Substitutions in a nanobody directed at CutA

The target is the divalent ion tolerance protein CutA from Alphaproteobacteria, possibly a single domain of it: MSGHAETPALIWCPFPDEESALSAVNTLLDEGLAACGNLLPGMTSVFVWNGEKDTAREFGLLVKTNAALLDAAVGRLAELHPYETPAVLGWRCDAGAPDTVAWLARIGAPQC

The starting binder is a nanobody (VHH) of 124 residues: QVQLVESGGGLVQAGGSLTLSCVASGRTFSIIAMGWFRQAPGKEREFVAAIVRKNGFTNYADSVKGRFTISRDDAKNTVYLQMNSLKPEETAVYYCAALVRPGSLTRPDSYDYWGQGTQVTVSS

Structure prediction before any mutation:
Amino acid sequence: MSGHAETPALIWCPFPDEESALSAVNTLLDEGLAACGNLLPGMTSVFVWNGEKDTAREFGLLVKTNAALLDAAVGRLAELHPYETPAVLGWRCDAGAPDTVAWLARIGAPQC
Amino acid sequence: QVQLVESGGGLVQAGGSLTLSCVASGRTFSIIAMGWFRQAPGKEREFVAAIVRKNGFTNYADSVKGRFTISRDDAKNTVYLQMNSLKPEETAVYYCAALVRPGSLTRPDSYDYWGQGTQVTVSS
Repeated sequence: MSGHAETPALIWCPFPDEESALSAVNTLLDEGLAACGNLLPGMTSVFVWNGEKDTAREFGLLVKTNAALLDAAVGRLAELHPYETPAVLGWRCDAGAPDTVAWLARIGAPQC
Repeated sequence: QVQLVESGGGLVQAGGSLTLSCVASGRTFSIIAMGWFRQAPGKEREFVAAIVRKNGFTNYADSVKGRFTISRDDAKNTVYLQMNSLKPEETAVYYCAALVRPGSLTRPDSYDYWGQGTQVTVSS
């Protein structure tokens, strides 16, 4: 199950605002790289930047895709992102509800 | 280590137009985004518009969408704010600001560098 091209996959990335996150996920949907994105407001990020601890108010973006598209979707999201070096991380899911797995497997599939 | 200088403020009648400019100097390569904020007397500084350096993505406050346009000239390290159909309530000091660390495009406390401000007065 893990490692199959149709395995569900997720991508997590903080964004500096809702509009840039919406624009990025809409582009992924239009390009057939993802099926869905969830935006999470009210996030406080804690990080080190240039050797100093800092905090920021950011939006979280959770993207739903599949293992076959994961590397391409991660790369595309990084290109679309406002930051030069955005924290874009993806992973394959170990489990999913059958209808969810079937839905995500259809992203980018050829039509017959 | 970023210096910002605004210009273009002044007096304009309601319904009129005005273009603000902001010239950045210093370590401009560190800039993630340039923003415009405004502050009327006795009020908090409020977000107006921002433009991202990497890809030109723009964000506008709802109150100015469709009337204001932010743009840039990378060769001049300059960001512009075109303000059309100005309203008297938009009378304020307009500030240019630079975001150089990850943070909210729309929150003043995310921006580390600020210009001195330019007065815009919209008469009725």

The site on CutA includes Pro16 and Asp17 with the helix that follows them, strand residues such as Phe47, Trp49, Asp54 and Arg57, and a helix end and loop running from Ala78 to Glu84. It offers aromatic surfaces, charged groups and exposed backbone, which the nanobody meets mainly through its binding loops CDR2 and CDR3. Numbering is sequential along each chain and follows no antibody scheme. All structures and binding outcomes here come from prediction, and none has been measured.

Each candidate is made from the running best, initially the starting binder. The first carries p.Val100Thr, at a CDR3 valine that only grazes target Trp49. Given this substitution, the variant is expected to roughly equal the running best in binding CutA. Threonine grazes the same ring, which suggests that a polar side chain of similar shape makes little difference here. The valine is kept.

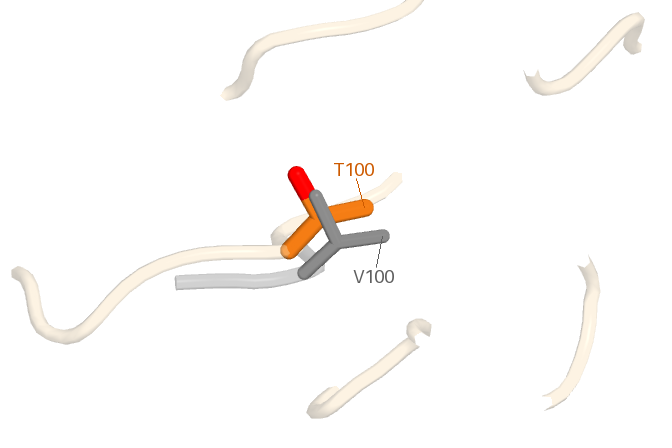
The p.Val100Thr substitution is shown with the old side chain gray and the new one orange; target residues, blue in other close-ups, are too distant to be drawn. Each close-up shows one of several predicted models, with close polar atoms joined by dashes; the text goes by what most predictions agree on, which may be fewer bonds.

The next candidate combines p.Arg101Ala and p.Leu105Phe. Binder Arg101 rests against target Trp49 and forms a salt bridge with target Asp54, while Leu105 lies on target Pro16 and Asp17 and makes a backbone hydrogen bond to the proline. By the model's reckoning, this variant is a weaker binder than the running best. Alanine retains only the Trp49 contact, and phenylalanine reaches target Pro82 but gives up the backbone bond. Either lost polar interaction could be responsible.

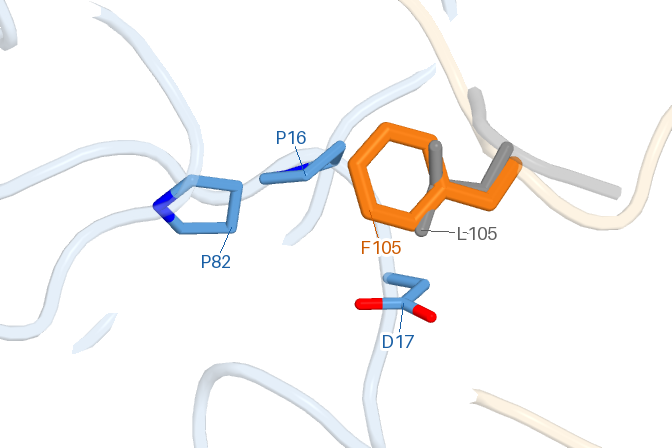
The p.Leu105Phe substitution is shown with target Pro16, Asp17 and Pro82.

The substitution p.Pro102Tyr replaces a CDR3 proline nestled among target Phe47, Trp49 and Tyr83. Bearing it, the binder is predicted to bind far less strongly. No reliable arrangement of the complex emerges. Proline probably suits this aromatic cluster because its ring is compact and also restrains the loop.

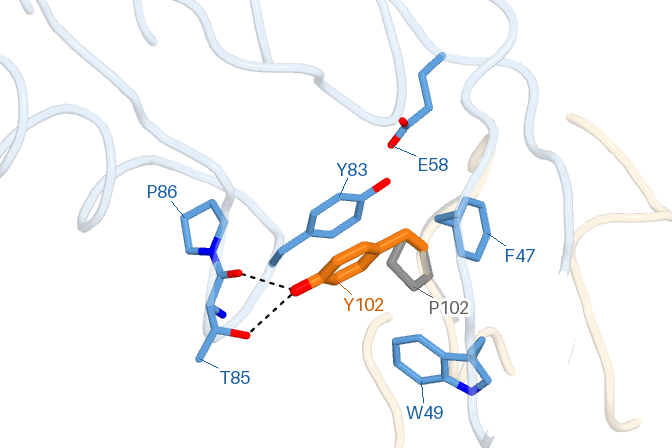
The p.Pro102Tyr substitution is shown with target Phe47, Trp49, Tyr83 and their neighbors.

In CDR2, p.Phe57Val and p.Asn59Pro come together. Binder Phe57 covers target Glu19, Ser20 and Ser23, and Asn59 touches target Glu19 and hydrogen bonds to target Asp17. Given both substitutions, the variant is expected to fall far short of the running best. Its placement is uncertain. Valine may cover too little of the helix, or proline, which cannot donate a hydrogen bond, may disrupt the polar contact.

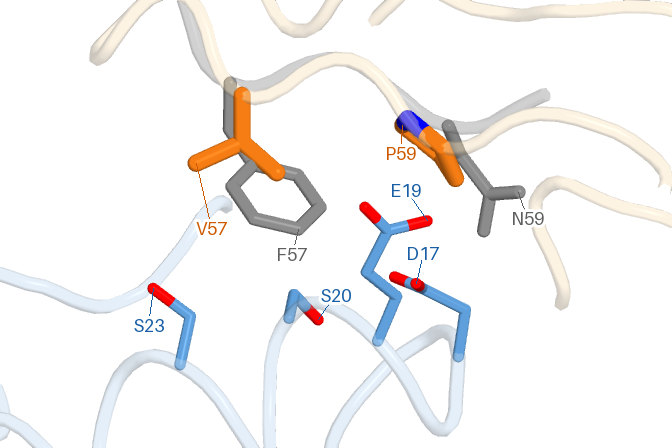
The p.Phe57Val and p.Asn59Pro substitutions are shown with target Asp17, Glu19, Ser20 and Ser23.

With p.Val100Tyr, an aromatic ring replaces the valine that skims target Trp49. By the model's reckoning, this variant binds more weakly than the running best. Tyrosine also only skims Trp49, so the contacts do not explain the loss. Since threonine is tolerated, the extra bulk may disturb the loop itself.

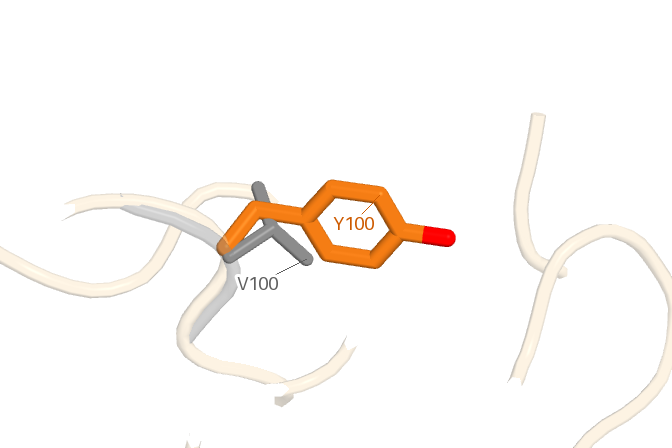
The p.Val100Tyr substitution is shown with no target residue near enough to draw.

Another candidate pairs p.Ser104Trp with p.Leu105Asn. Binder Ser104 lightly brushes target Pro16 and Arg57, beside the leucine on target Pro16 and Asp17. Bearing these substitutions, the binder is predicted to bind much less strongly. The model cannot place it with confidence. Tryptophan may crowd the loop, and asparagine removes a nonpolar surface suited to the target proline, but their effects cannot be separated.

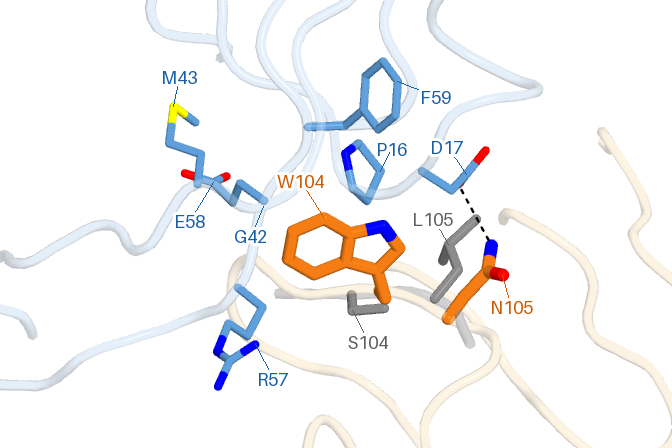
The p.Ser104Trp and p.Leu105Asn substitutions are shown with target residues including Pro16, Asp17 and Arg57.

Next, p.Leu105Asn, at that same Pro16 and Asp17 contact, accompanies p.Arg53Lys, which alters a CDR2 arginine salt-bridged to target Glu84. Given this pair, the variant is expected to fall well below the running best, and it yields no dependable contacts. Lysine preserves the charge, so suspicion falls on the asparagine shared with the previous candidate, although it is not tested alone.

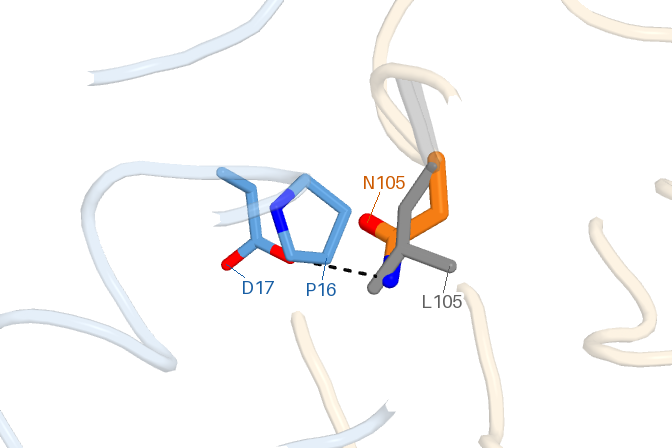
The p.Leu105Asn substitution is shown with target Pro16 and Asp17.

The substitution p.Asn59His changes the CDR2 residue that bonds to target Asp17 and leans on target Glu19. By the model's reckoning, the histidine variant is a weaker binder than the running best. Both interactions persist, leaving the result unexplained by contacts; perhaps the larger ring fits less comfortably than the amide.

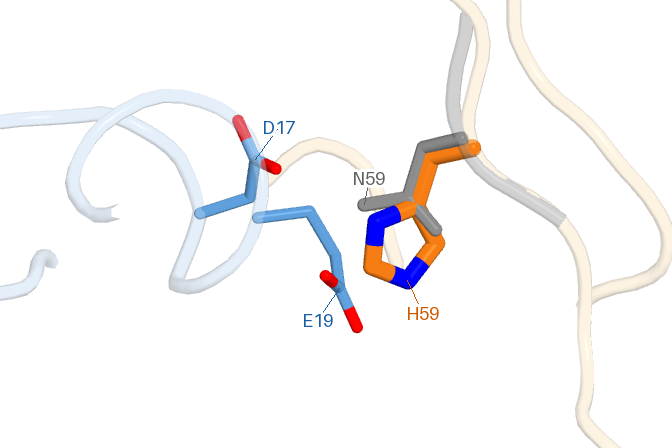
The p.Asn59His substitution is shown with target Asp17 and Glu19.

In CDR3, p.Leu99Phe is combined with p.Leu105Met. Binder Leu99 has no lasting contact with CutA, whereas Leu105 sits on target Pro16 and Asp17. Bearing both substitutions, the binder is predicted to bind more strongly, and it becomes the running best. Phe99 reaches target Pro16, Met105 preserves the leucine's packing and backbone bond, and binder Ser104 settles against target Arg57. An aromatic ring is a good partner for proline, and flexible methionine may accommodate it, but the gain belongs to the pair.

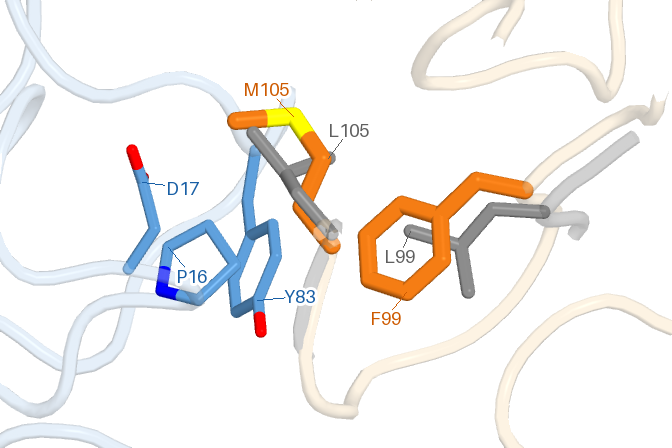
The p.Leu99Phe and p.Leu105Met substitutions are shown with target Pro16, Asp17 and Tyr83.

On this background come p.Pro102Val and p.Thr106Met. Binder Pro102 now lies against target Trp49 and Tyr83, and Thr106 just reaches target Asp17. Given these substitutions, the variant is expected to fall far short of the running best. Val102 touches target Phe47 and Tyr83 but not Trp49, and Met106 makes no stable contact. Binder Phe99 gains target Tyr83, while Met105 loses target Asp17. Such scattered changes suggest a shifted loop, possibly for want of proline's restraint.

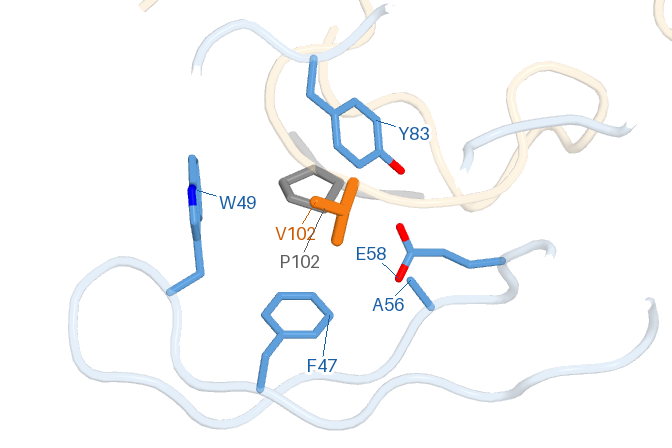
The p.Pro102Val substitution is shown with target Phe47, Trp49, Ala56, Glu58 and Tyr83.

The pair p.Ile32Val and p.Pro102Ser alters a CDR1 isoleucine touching target Tyr83 and the proline touching target Trp49 and Tyr83. By the model's reckoning, this variant is a much weaker binder than the running best. Its position on CutA is unresolved. Both substitutions remove nonpolar surface beside Tyr83, and serine may also loosen the loop.

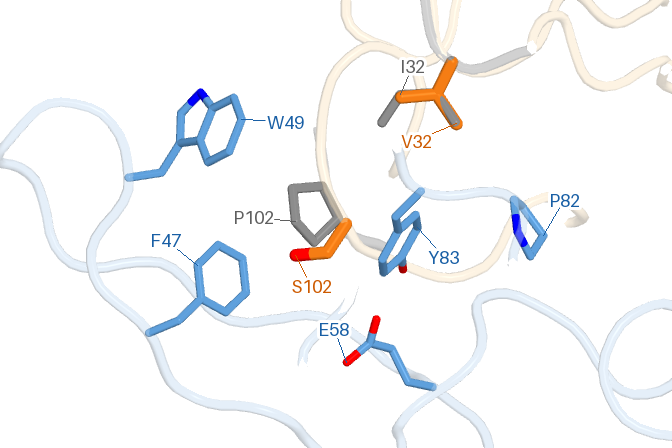
The p.Ile32Val and p.Pro102Ser substitutions are shown with target Phe47, Trp49, Glu58, Pro82 and Tyr83.

The next candidate carries p.Gly103Tyr and p.Ser104Asp. The backbone of binder Gly103 hydrogen bonds to target Tyr83, while Ser104 rests on target Arg57 and bonds to it backbone to backbone. Bearing these substitutions, the binder is predicted to bind far less strongly, with no trustworthy bound structure. Aspartate could in principle pair with the arginine, but the turn may lack room for a side chain at 103 or a larger one at 104.

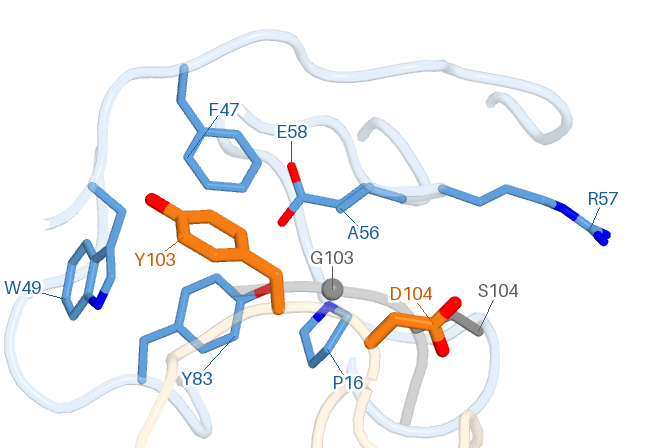
The p.Gly103Tyr and p.Ser104Asp substitutions are shown with target residues including Pro16, Trp49, Arg57 and Tyr83.

With p.Met105Leu and p.Thr106Tyr, the methionine on target Pro16 and Asp17 reverts to leucine, and the threonine at the edge of Asp17 becomes aromatic. Given both, the variant is expected to fall short of the running best. Leucine keeps the methionine's contacts, while tyrosine meets target Asp17 and Phe59 and hydrogen bonds to the backbone of target Glu18. The contacts do not account for the decline, a reminder that added interactions need not improve a design.

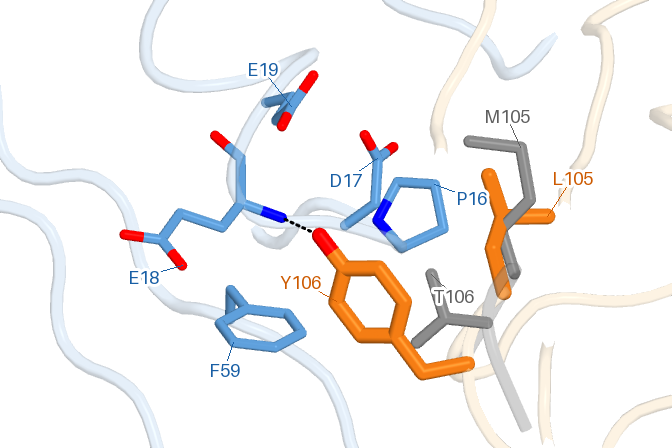
The p.Met105Leu and p.Thr106Tyr substitutions are shown with target Pro16, Asp17, Glu18, Glu19 and Phe59.

The substitution p.Arg107Ser shortens a CDR3 arginine that lies against target Arg57. By the model's reckoning, this variant is about as good a binder as the running best. Serine makes no persistent contact, and binder Ser104 also loses its packing against Arg57. Relief from neighboring positive charges may offset these losses. The arginine stays.

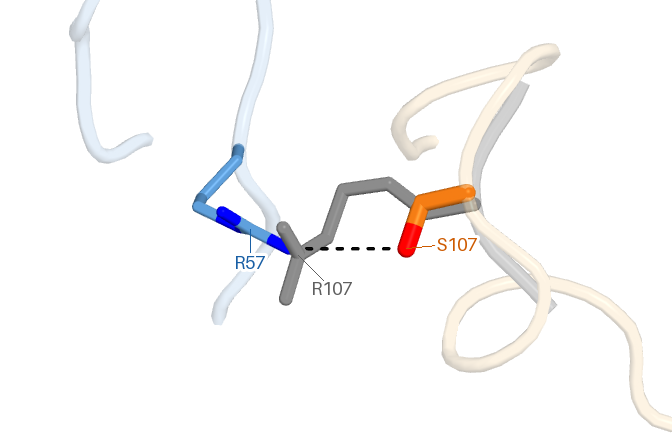
The p.Arg107Ser substitution is shown with target Arg57.

Together, p.Pro102Thr and p.Gly103His replace the proline on target Trp49 and Tyr83 and the glycine bonded to that tyrosine. Bearing them, the binder is predicted to bind much less strongly. The model settles on no clear binding mode. As with other substitutions here, the likely cost is a turn shape that proline and glycine are unusually able to provide.

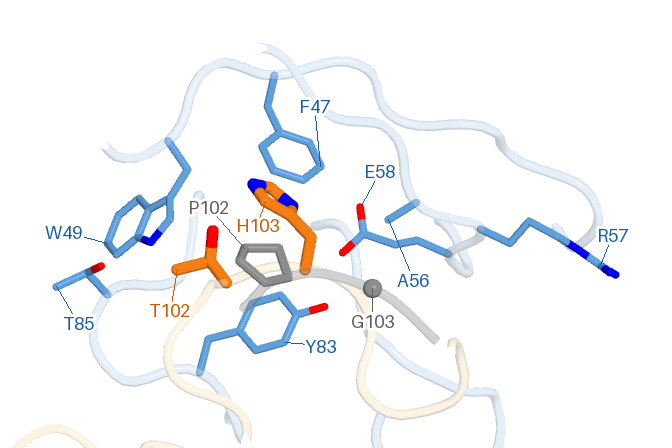
The p.Pro102Thr and p.Gly103His substitutions are shown with target residues including Phe47, Trp49, Arg57 and Tyr83.

Farther along CDR3, p.Ser110Gly removes a side chain that has no sustained contact with CutA. Given this substitution, the variant is expected to surpass the running best, and so replaces it. Glycine does not engage the target either, so contacts offer no explanation. Its backbone freedom may help the loop adopt its bound shape.

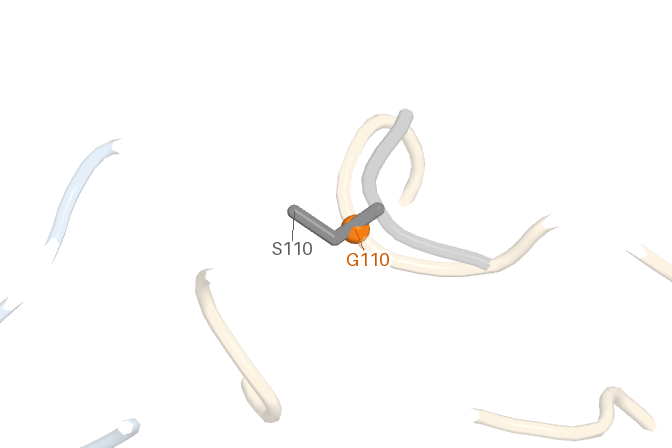
The p.Ser110Gly substitution is shown with no target residue near enough to draw.

In CDR2, p.Phe57Trp enlarges the ring lying across target Glu19, Ser20 and Ser23. By the model's reckoning, the tryptophan variant is a weaker binder than the running best. It keeps those contacts and adds target Asp17, so no lost contact explains the result. Taken with the earlier valine-containing pair, this hints that phenylalanine is a good size for the helix surface.

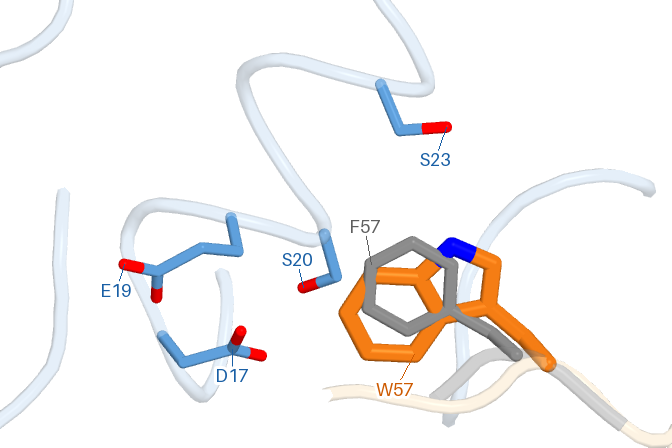
The p.Phe57Trp substitution is shown with target Asp17, Glu19, Ser20 and Ser23.

Another candidate joins p.Phe99Val with p.Met105Val. In the running best, Phe99 touches target Pro16 and Tyr83, and Met105 holds target Pro16 and Asp17. Bearing both valines, the binder is predicted to bind far less strongly. No convincing complex is obtained. The short, branched side chains probably cannot enclose the target proline as the longer ones do, though neither can be blamed individually.

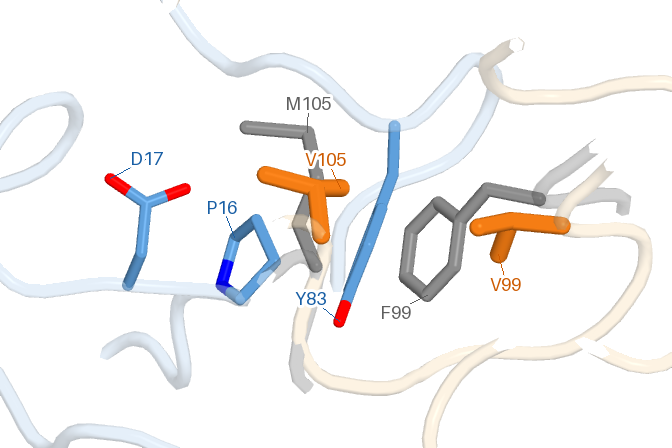
The p.Phe99Val and p.Met105Val substitutions are shown with target Pro16, Asp17 and Tyr83.

The best design overall carries p.Leu99Phe, p.Leu105Met and p.Ser110Gly. It is predicted to bind far better than the starting nanobody, and its interface is modelled with confidence.

Its sequence is: QVQLVESGGGLVQAGGSLTLSCVASGRTFSIIAMGWFRQAPGKEREFVAAIVRKNGFTNYADSVKGRFTISRDDAKNTVYLQMNSLKPEETAVYYCAAFVRPGSMTRPDGYDYWGQGTQVTVSS

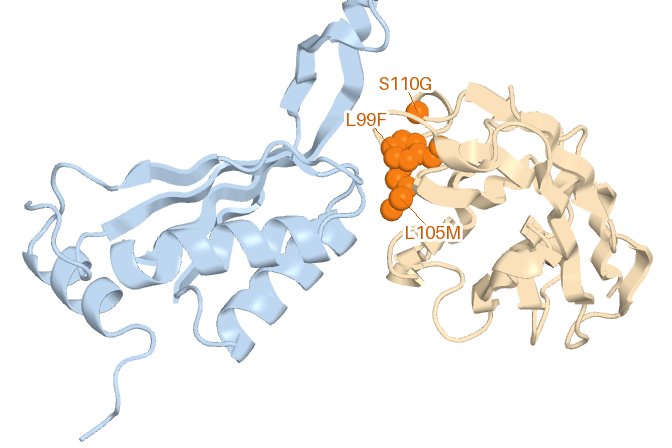
The final complex is shown with CutA pale blue, the nanobody pale orange and the side chains that differ from the start as orange spheres.

Against this site, the predictions favor a CDR3 that combines nonpolar packing with backbone hydrogen bonds. Binder Pro102 and Gly103 supply a compact turn against target Trp49 and Tyr83, and every candidate that alters either fares far worse, although only the proline is tested alone. An aromatic residue at 99 paired with methionine at 105 suits target Pro16. The favored loop also keeps a small Ser104 beside target Arg57, a positive Arg101 for target Asp54, and glycine at 110, away from direct contact.

Outside CDR3, the favored design keeps nonpolar Ile32 and Val52 on target Tyr83 and Pro82, Phe57 on the target helix, and Asn59 bonded to target Asp17. Binder Lys54 and Asn55 hydrogen bond to the target backbone between Ala78 and Tyr83, though no candidate tests them. Threonine at binder position 100 and serine at 107 appear neutral. The predictions disfavor tryptophan at 57, histidine at 59 and tyrosine at 100 and, on the weaker evidence of paired substitutions, asparagine, valine or phenylalanine at 105 and large side chains at 106. They appear to reward preserving the loop's shape more consistently than adding contacts.